The binder covers a largely helical face of a bacterial transposase IS116/IS110/IS902 C-terminal domain-containing protein, where a strip of nonpolar side chains is bordered by arginines and loops. The binder is an 89-residue miniprotein that lays its fourth helix along this strip. All structures here are computed, and the effect of each swap is inferred from prediction rather than measured.

Target sequence: MPFEDKVIRLCTIPGVDRVTAWGLLAEIGLNMDQFPSSAHLASWACLCPGSFESAGKRLSGKMRKGNVSLRRCLSQAAWAISMMKNNYLSALYRRIAARRGAKRAVMAVAHALLVIAYHMLKRKEDYRELGADHFDRIDVNRIRRSLVNRLERLGHKVTLEPLAQTA

Starting binder: MSKNEKKDLFIKKLAELLQKFKEEGETEEALEKFVEDVKKLRKEFEEKYGLTKEDIDILFAELGGELDFEDFMILVEVEVELYEALFEE

The first mutant changes the binder's valine 80 to isoleucine, in the middle of helix 4, where the valine rests on the target's Leu92, Ile96 and Ala108. The swap is predicted to be damaging. Of those partners isoleucine keeps only Ile96, so the site probably has little room for an extra methyl group. The starting sequence remains the working design.

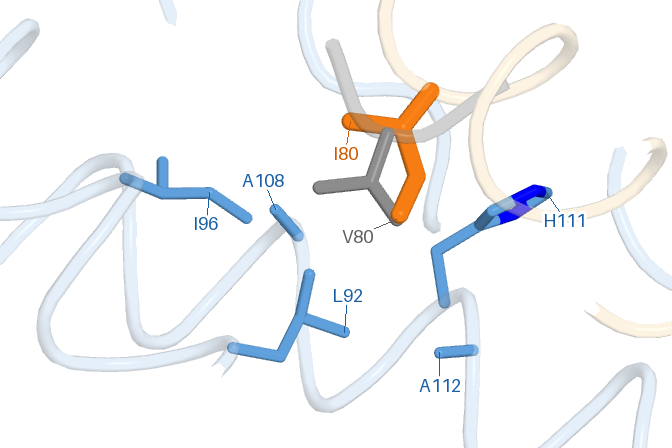
Valine 80 to isoleucine beside the target's Leu92, Ile96 and Ala108, with the old side chain gray, the new one orange and target residues blue. Here and below, any dashes link polar atoms that lie close in one sampled model; the text follows the consensus of the predictions, so the two can differ.

Farther along the helix, glutamate 84 goes to leucine and phenylalanine 87 to leucine. The glutamate lies against the target's Ile96 and Arg100, the phenylalanine against Pro49 and Arg104. Together they are predicted to be advantageous, and both enter the working design. Leu84 now meets the target's Ile96 and Ala108, while Leu87 finds its Met107. Replacing a carboxylate on a greasy patch is a plausible gain, though neither swap is tested alone.

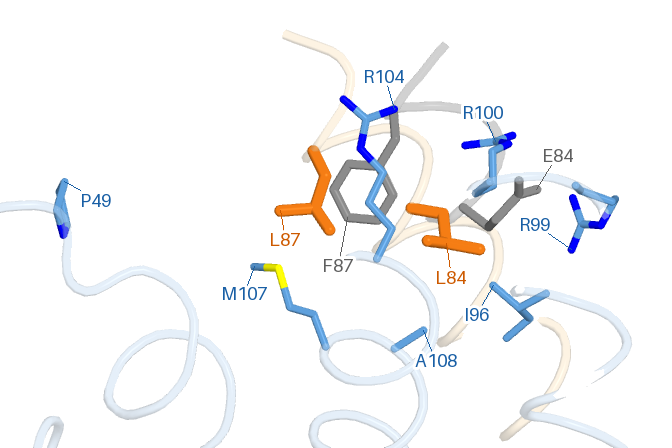
Glutamate 84 to leucine and phenylalanine 87 to leucine, with the target's Pro49, Ile96, Met107 and Ala108.

Next, threonine 27 to glutamate is paired with phenylalanine 69 to methionine. The threonine, in a binder loop, touches the target's Arg142, and the phenylalanine, at the start of helix 4, leans on Tyr127 and Arg128. This mutant is predicted to be severely damaging. Glu27 only grazes the target's Ile138, and Met69 keeps Arg128 but loses Tyr127. A flexible chain may be a poor substitute for a flat ring there, but either swap could be responsible.

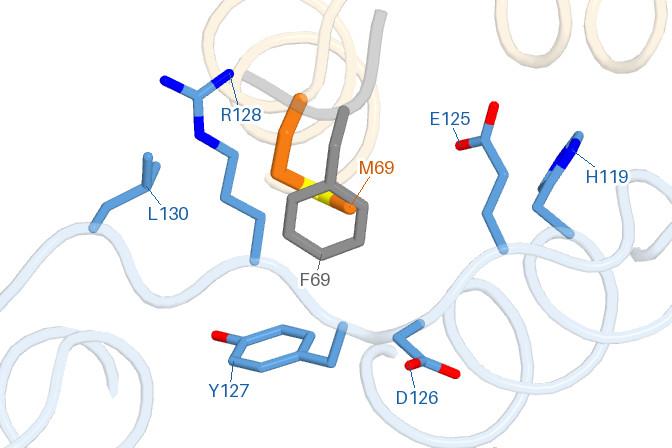
Phenylalanine 69 to methionine near the target's Tyr127 and Arg128.

Another mutant takes tyrosine 83 to aspartate and leucine 84 to valine. The tyrosine spreads over the target's Cys46, Met107, Ala108 and His111, and the leucine covers Ile96 and Ala108. The prediction is that the pair is damaging. Neither replacement holds a steady contact and the binder shifts, presumably because both are too short to reach the surface.

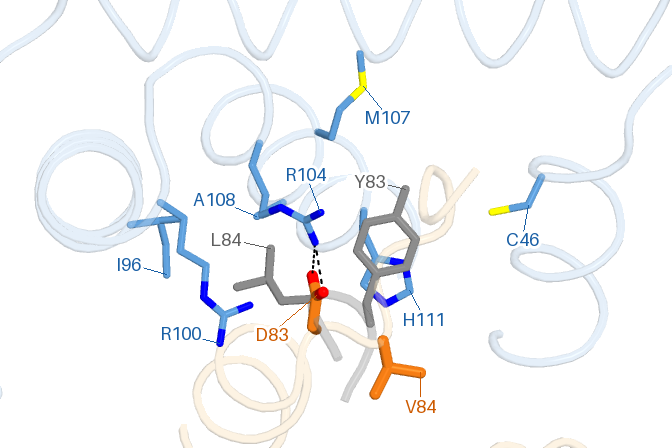
Tyrosine 83 to aspartate and leucine 84 to valine, with the target's Cys46, Ile96, Met107, Ala108 and His111.

On the same helix, phenylalanine 72 to tyrosine comes with glutamate 81 to arginine. The ring sits on the target's Val115, Ile116 and His119, and the glutamate forms a salt bridge with Arg99. These swaps are predicted to be very damaging. No reliable pose emerges, so there are no new contacts to read. An arginine facing the target's arginines could be repelled, but the added hydroxyl cannot be cleared of blame.

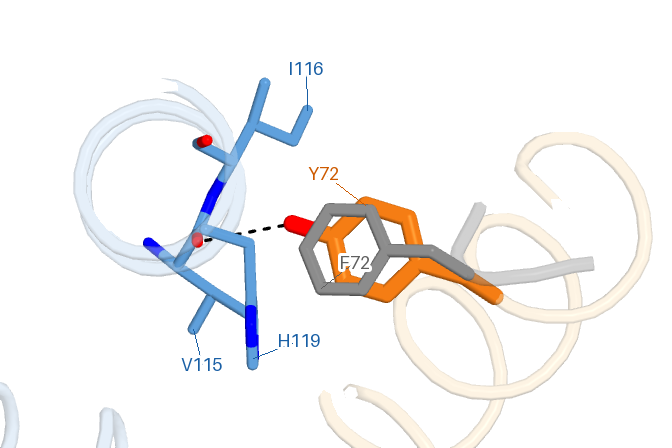
Phenylalanine 72 to tyrosine, with the target's Val115, Ile116 and His119.

In helix 2, glutamate 28 to tyrosine replaces a side chain that only brushes the target's Arg95. It is predicted to be heavily damaging. The binder adopts a different pose, with the tyrosine just skimming the target's His134 and Ile138. Such faint contacts do not explain so large a loss.

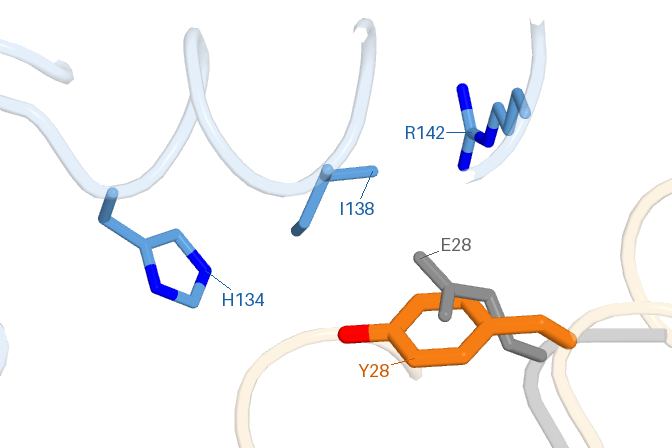
Glutamate 28 to tyrosine, with the old binder laid onto the new pose near the target's His134, Ile138 and Arg142.

Aspartate 57 to leucine alters helix 3, where the aspartate rests against the target's Ala39. This swap is predicted to be advantageous and is carried forward. The leucine makes only light contact with the target's Ala39, Cys48 and His111, but the binder's Ile58 settles onto Ala39 and its Glu79 gains a hydrogen bond to His111. Removing a charge from a mostly nonpolar spot may let the neighbors seat better.

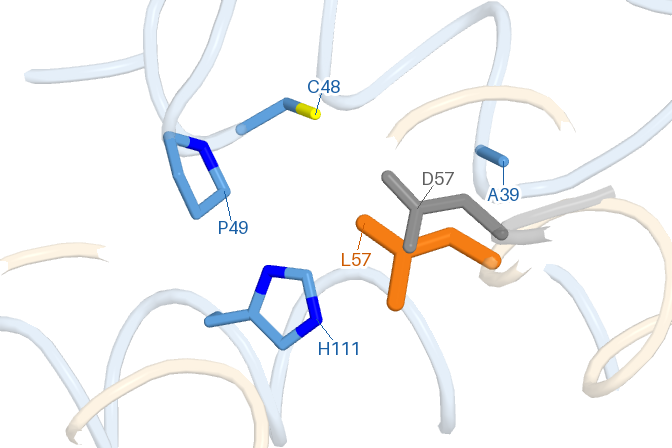
Aspartate 57 to leucine, with the old binder laid onto the new pose near the target's Ala39, Cys48 and His111.

Back on helix 4, one mutant combines glutamate 79 to threonine, glutamate 81 to methionine and leucine 86 to isoleucine. Glu79 hydrogen-bonds to the target's His111, Glu81 pairs with its Arg99, and Leu86 is at the fringe of its Pro49. The set is predicted to be damaging. Ile86 packs more closely on that proline, but Thr79 hardly reaches His111 and Met81 merely grazes the target's Arg95. The lost polar interactions likely outweigh the added packing.

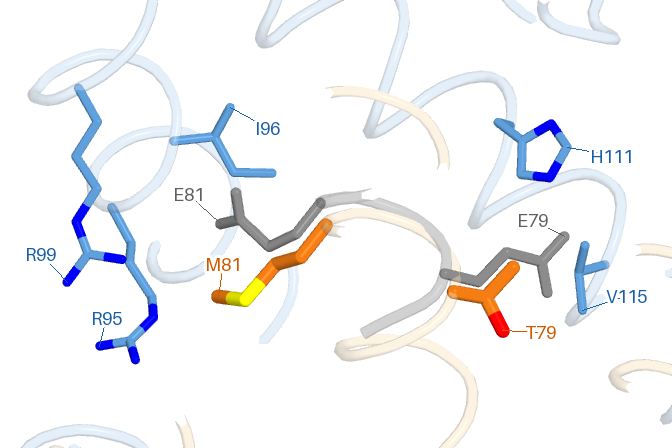
Glutamate 79 to threonine and glutamate 81 to methionine, with the target's Arg95, Arg99 and His111.

Isoleucine 58 to tyrosine, glutamate 66 to aspartate and phenylalanine 72 to valine then arrive together. The isoleucine contacts the target's Ala39 and His40, the glutamate lightly touches Arg123, and the phenylalanine covers Val115, Ile116 and His119. The combination is predicted to be strongly damaging. Tyr58 moves to the target's Pro36, Asp66 stays marginal, and Val72 has no stable partner. Lost reach at position 72 is a reasonable suspect, although the bulkier residue at 58 may contribute.

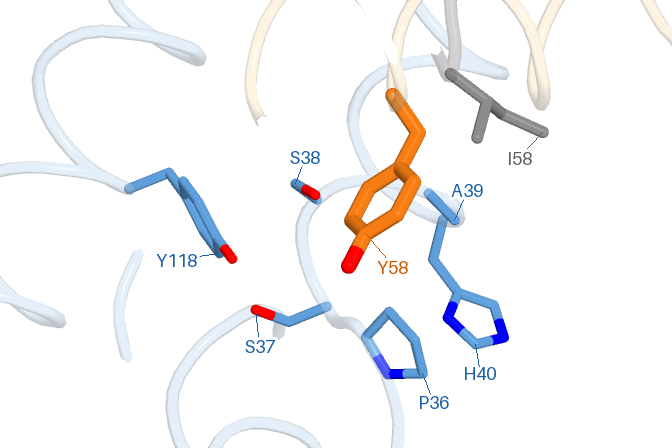
Isoleucine 58 to tyrosine among the target's Pro36, Ala39 and His40.

The following mutant changes glutamate 26 to tyrosine, alanine 61 to valine and glycine 65 to aspartate. The loop glutamate has no steady partner, the alanine skims the target's Ser37 and Ser38, and the glycine makes a backbone hydrogen bond to Arg123. All this is predicted to be tolerated, with essentially no change, and the working design stays as it is. Tyr26 reaches the target's Ile138 and Asp139, Val61 meets Ser38, Leu41 and Tyr118, and Asp65 adds Lys122 while keeping the backbone bond. Those gains may be offset elsewhere, as the binder's Glu79 loses its hydrogen bond to His111.

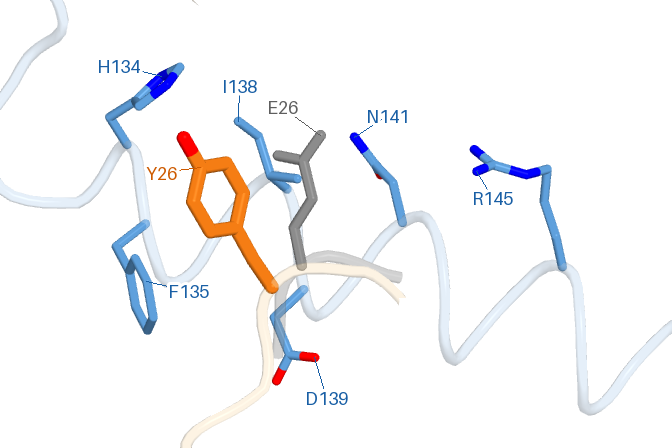
Glutamate 26 to tyrosine near the target's Ile138 and Asp139.

Now glutamate 26 goes to arginine, phenylalanine 72 to arginine and glutamate 77 to tyrosine. Beforehand, Glu26 is unengaged, Phe72 lies on the target's Val115, Ile116 and His119, and Glu77 touches its Phe135. The trio is predicted to be advantageous, and the working design takes all three. The pose shifts, and Arg26 bonds to the backbone of the target's His134 and Asp136. Arg72 stretches along the target's His119 and Arg123 to a salt bridge with Glu125, despite the like charge nearby. Tyr77 packs on the target's Leu92 and Phe135, and the binder's Phe21 and Leu31 also close on that phenylalanine. The nonpolar cluster and the salt bridge are both plausible sources of the gain.

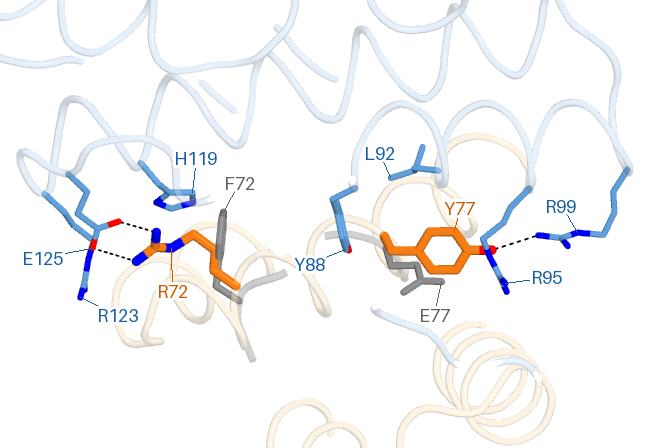
Glutamate 77 to tyrosine and phenylalanine 72 to arginine, with the target's Leu92, His119, Arg123 and Glu125.

From here, glutamate 28 to aspartate is tried with leucine 57 to valine and tyrosine 77 to histidine. The old residues touch the target's Arg95, its Ala42, and its Leu92 and Phe135, respectively. The result is predicted to be damaging. Asp28 gains a salt bridge with Arg95 but sits near the target's acidic Asp136, Val57 loses Ala42, and His77 keeps the tyrosine's partners. Smaller side chains at 57 and 77 may bury less nonpolar surface, though the causes cannot be separated.

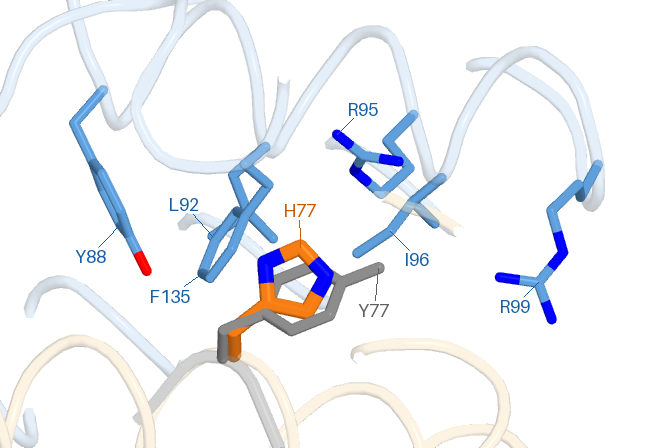
Tyrosine 77 to histidine, with the target's Leu92 and Phe135.

Tyrosine 83 to glutamate is a lone swap, removing a ring that now lies on the target's Pro49 and His111. It is predicted to be damaging. The glutamate keeps the proline but not the histidine, and the binder's Val80 and Leu84 lose some packing too. As with the earlier aspartate, an acid seems unable to stand in for the broad aromatic face.

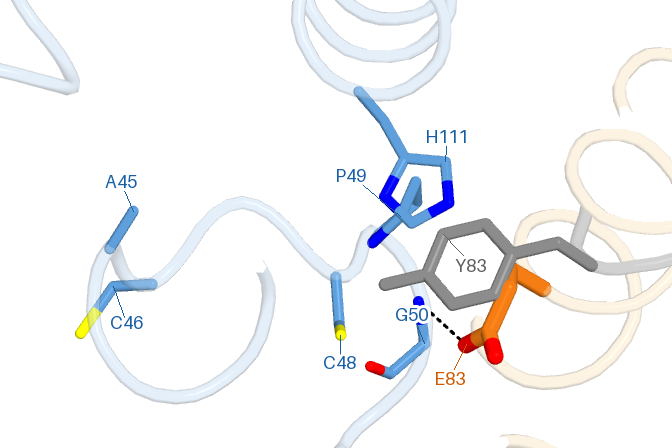
Tyrosine 83 to glutamate beside the target's Pro49 and His111.

Arginine 26 to asparagine changes the loop residue that packs on the target's His134 and bonds to the backbone there and at Asp136. The swap is predicted to be tolerated, making no real difference, and the arginine stays. Asn26 gives up those contacts and only brushes the target's Arg137. They appear dispensable, which suggests the earlier gain owes more to positions 72 and 77.

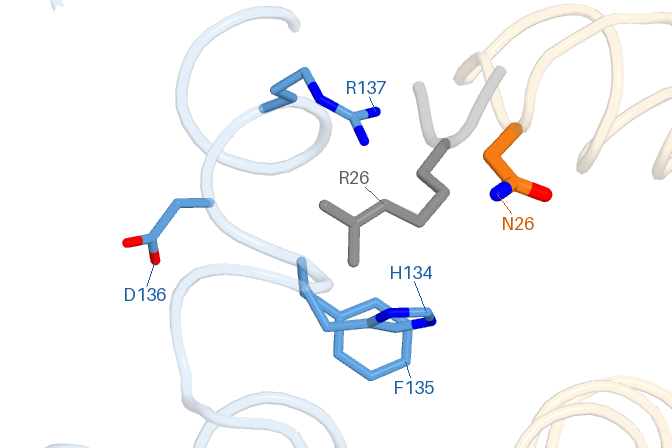
Arginine 26 to asparagine near the target's His134, Asp136 and Arg137.

Helix 4 then receives phenylalanine 69 to valine, glutamate 81 to aspartate and tyrosine 83 to glycine. Phe69 rests on the target's Tyr127 and Arg128, Glu81 bridges Arg99 and Arg100, and Tyr83 covers Pro49 and His111. This mutant is predicted to be damaging. The binder shifts, Val69 loses Tyr127, Asp81 retains only Arg100, and Gly83 scarcely touches the target's Arg104. Each swap shortens a contacting side chain, and glycine may also loosen the helix.

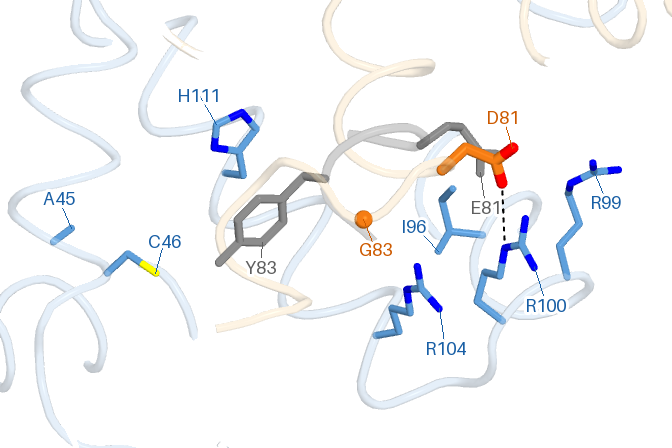
Glutamate 81 to aspartate and tyrosine 83 to glycine, with the target's Arg99, Arg100, Arg104 and His111.

Glutamate 62 to leucine is combined with glutamate 79 to threonine and leucine 84 to glutamate. Glu62 grazes the target's Ser38, Glu79 hydrogen-bonds to His111, and Leu84 nestles among Ile96, Arg100, Arg104 and Ala108. The swaps are predicted to be severely damaging. Leu62 stays peripheral, Thr79 again loses the hydrogen bond, and Glu84 trades its packing for a salt bridge with Arg100. That looks like a poor exchange, consistent with the earlier gain when leucine came in, although the threonine may share the cost.

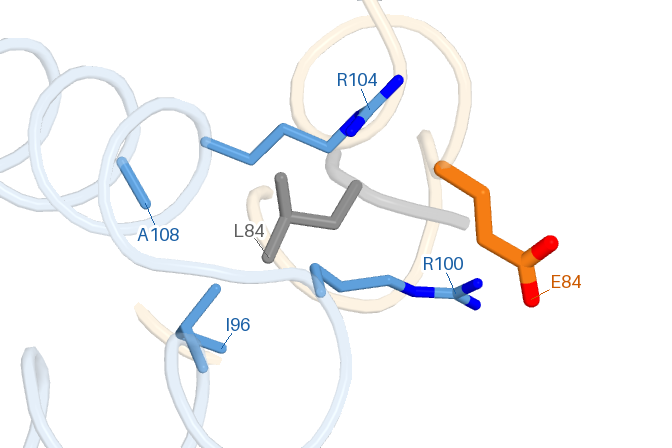
Leucine 84 to glutamate among the target's Ile96, Arg100, Arg104 and Ala108.

The best design overall is therefore the working design carrying Arg26, Leu57, Arg72, Tyr77, Leu84 and Leu87. It is predicted to be far better than the start, with a confidently modelled interface.

Final binder: MSKNEKKDLFIKKLAELLQKFKEEGRTEEALEKFVEDVKKLRKEFEEKYGLTKEDILILFAELGGELDFEDRMILVYVEVELYLALLEE

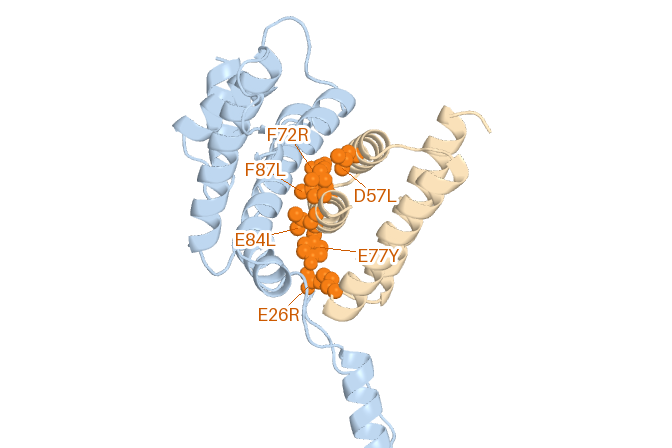
The final complex, with the target pale blue, the binder pale orange and side chains that differ from the start as orange spheres.

The predictions favor a binder whose fourth helix fits nonpolar side chains closely to this surface. Single swaps support valine over isoleucine at binder position 80, tyrosine over glutamate at 83 against the target's Pro49 and His111, and leucine over aspartate at 57 in helix 3. Combined swaps point, less directly, to leucine at 84 on the target's Ile96 and Ala108, tyrosine at 77 on Leu92 and Phe135, and phenylalanine at 69 on Tyr127.

Around that core, they favor long charged side chains with partners in reach: glutamate at 79 for the target's His111, glutamate at 81 for Arg99 and Arg100, and arginine at 72 for Glu125. Binder position 26 appears permissive. The changes to avoid are acids at 57, 83 or 84, shortened side chains along the contacting face of helix 4, extra bulk at 80, and tyrosine at 28.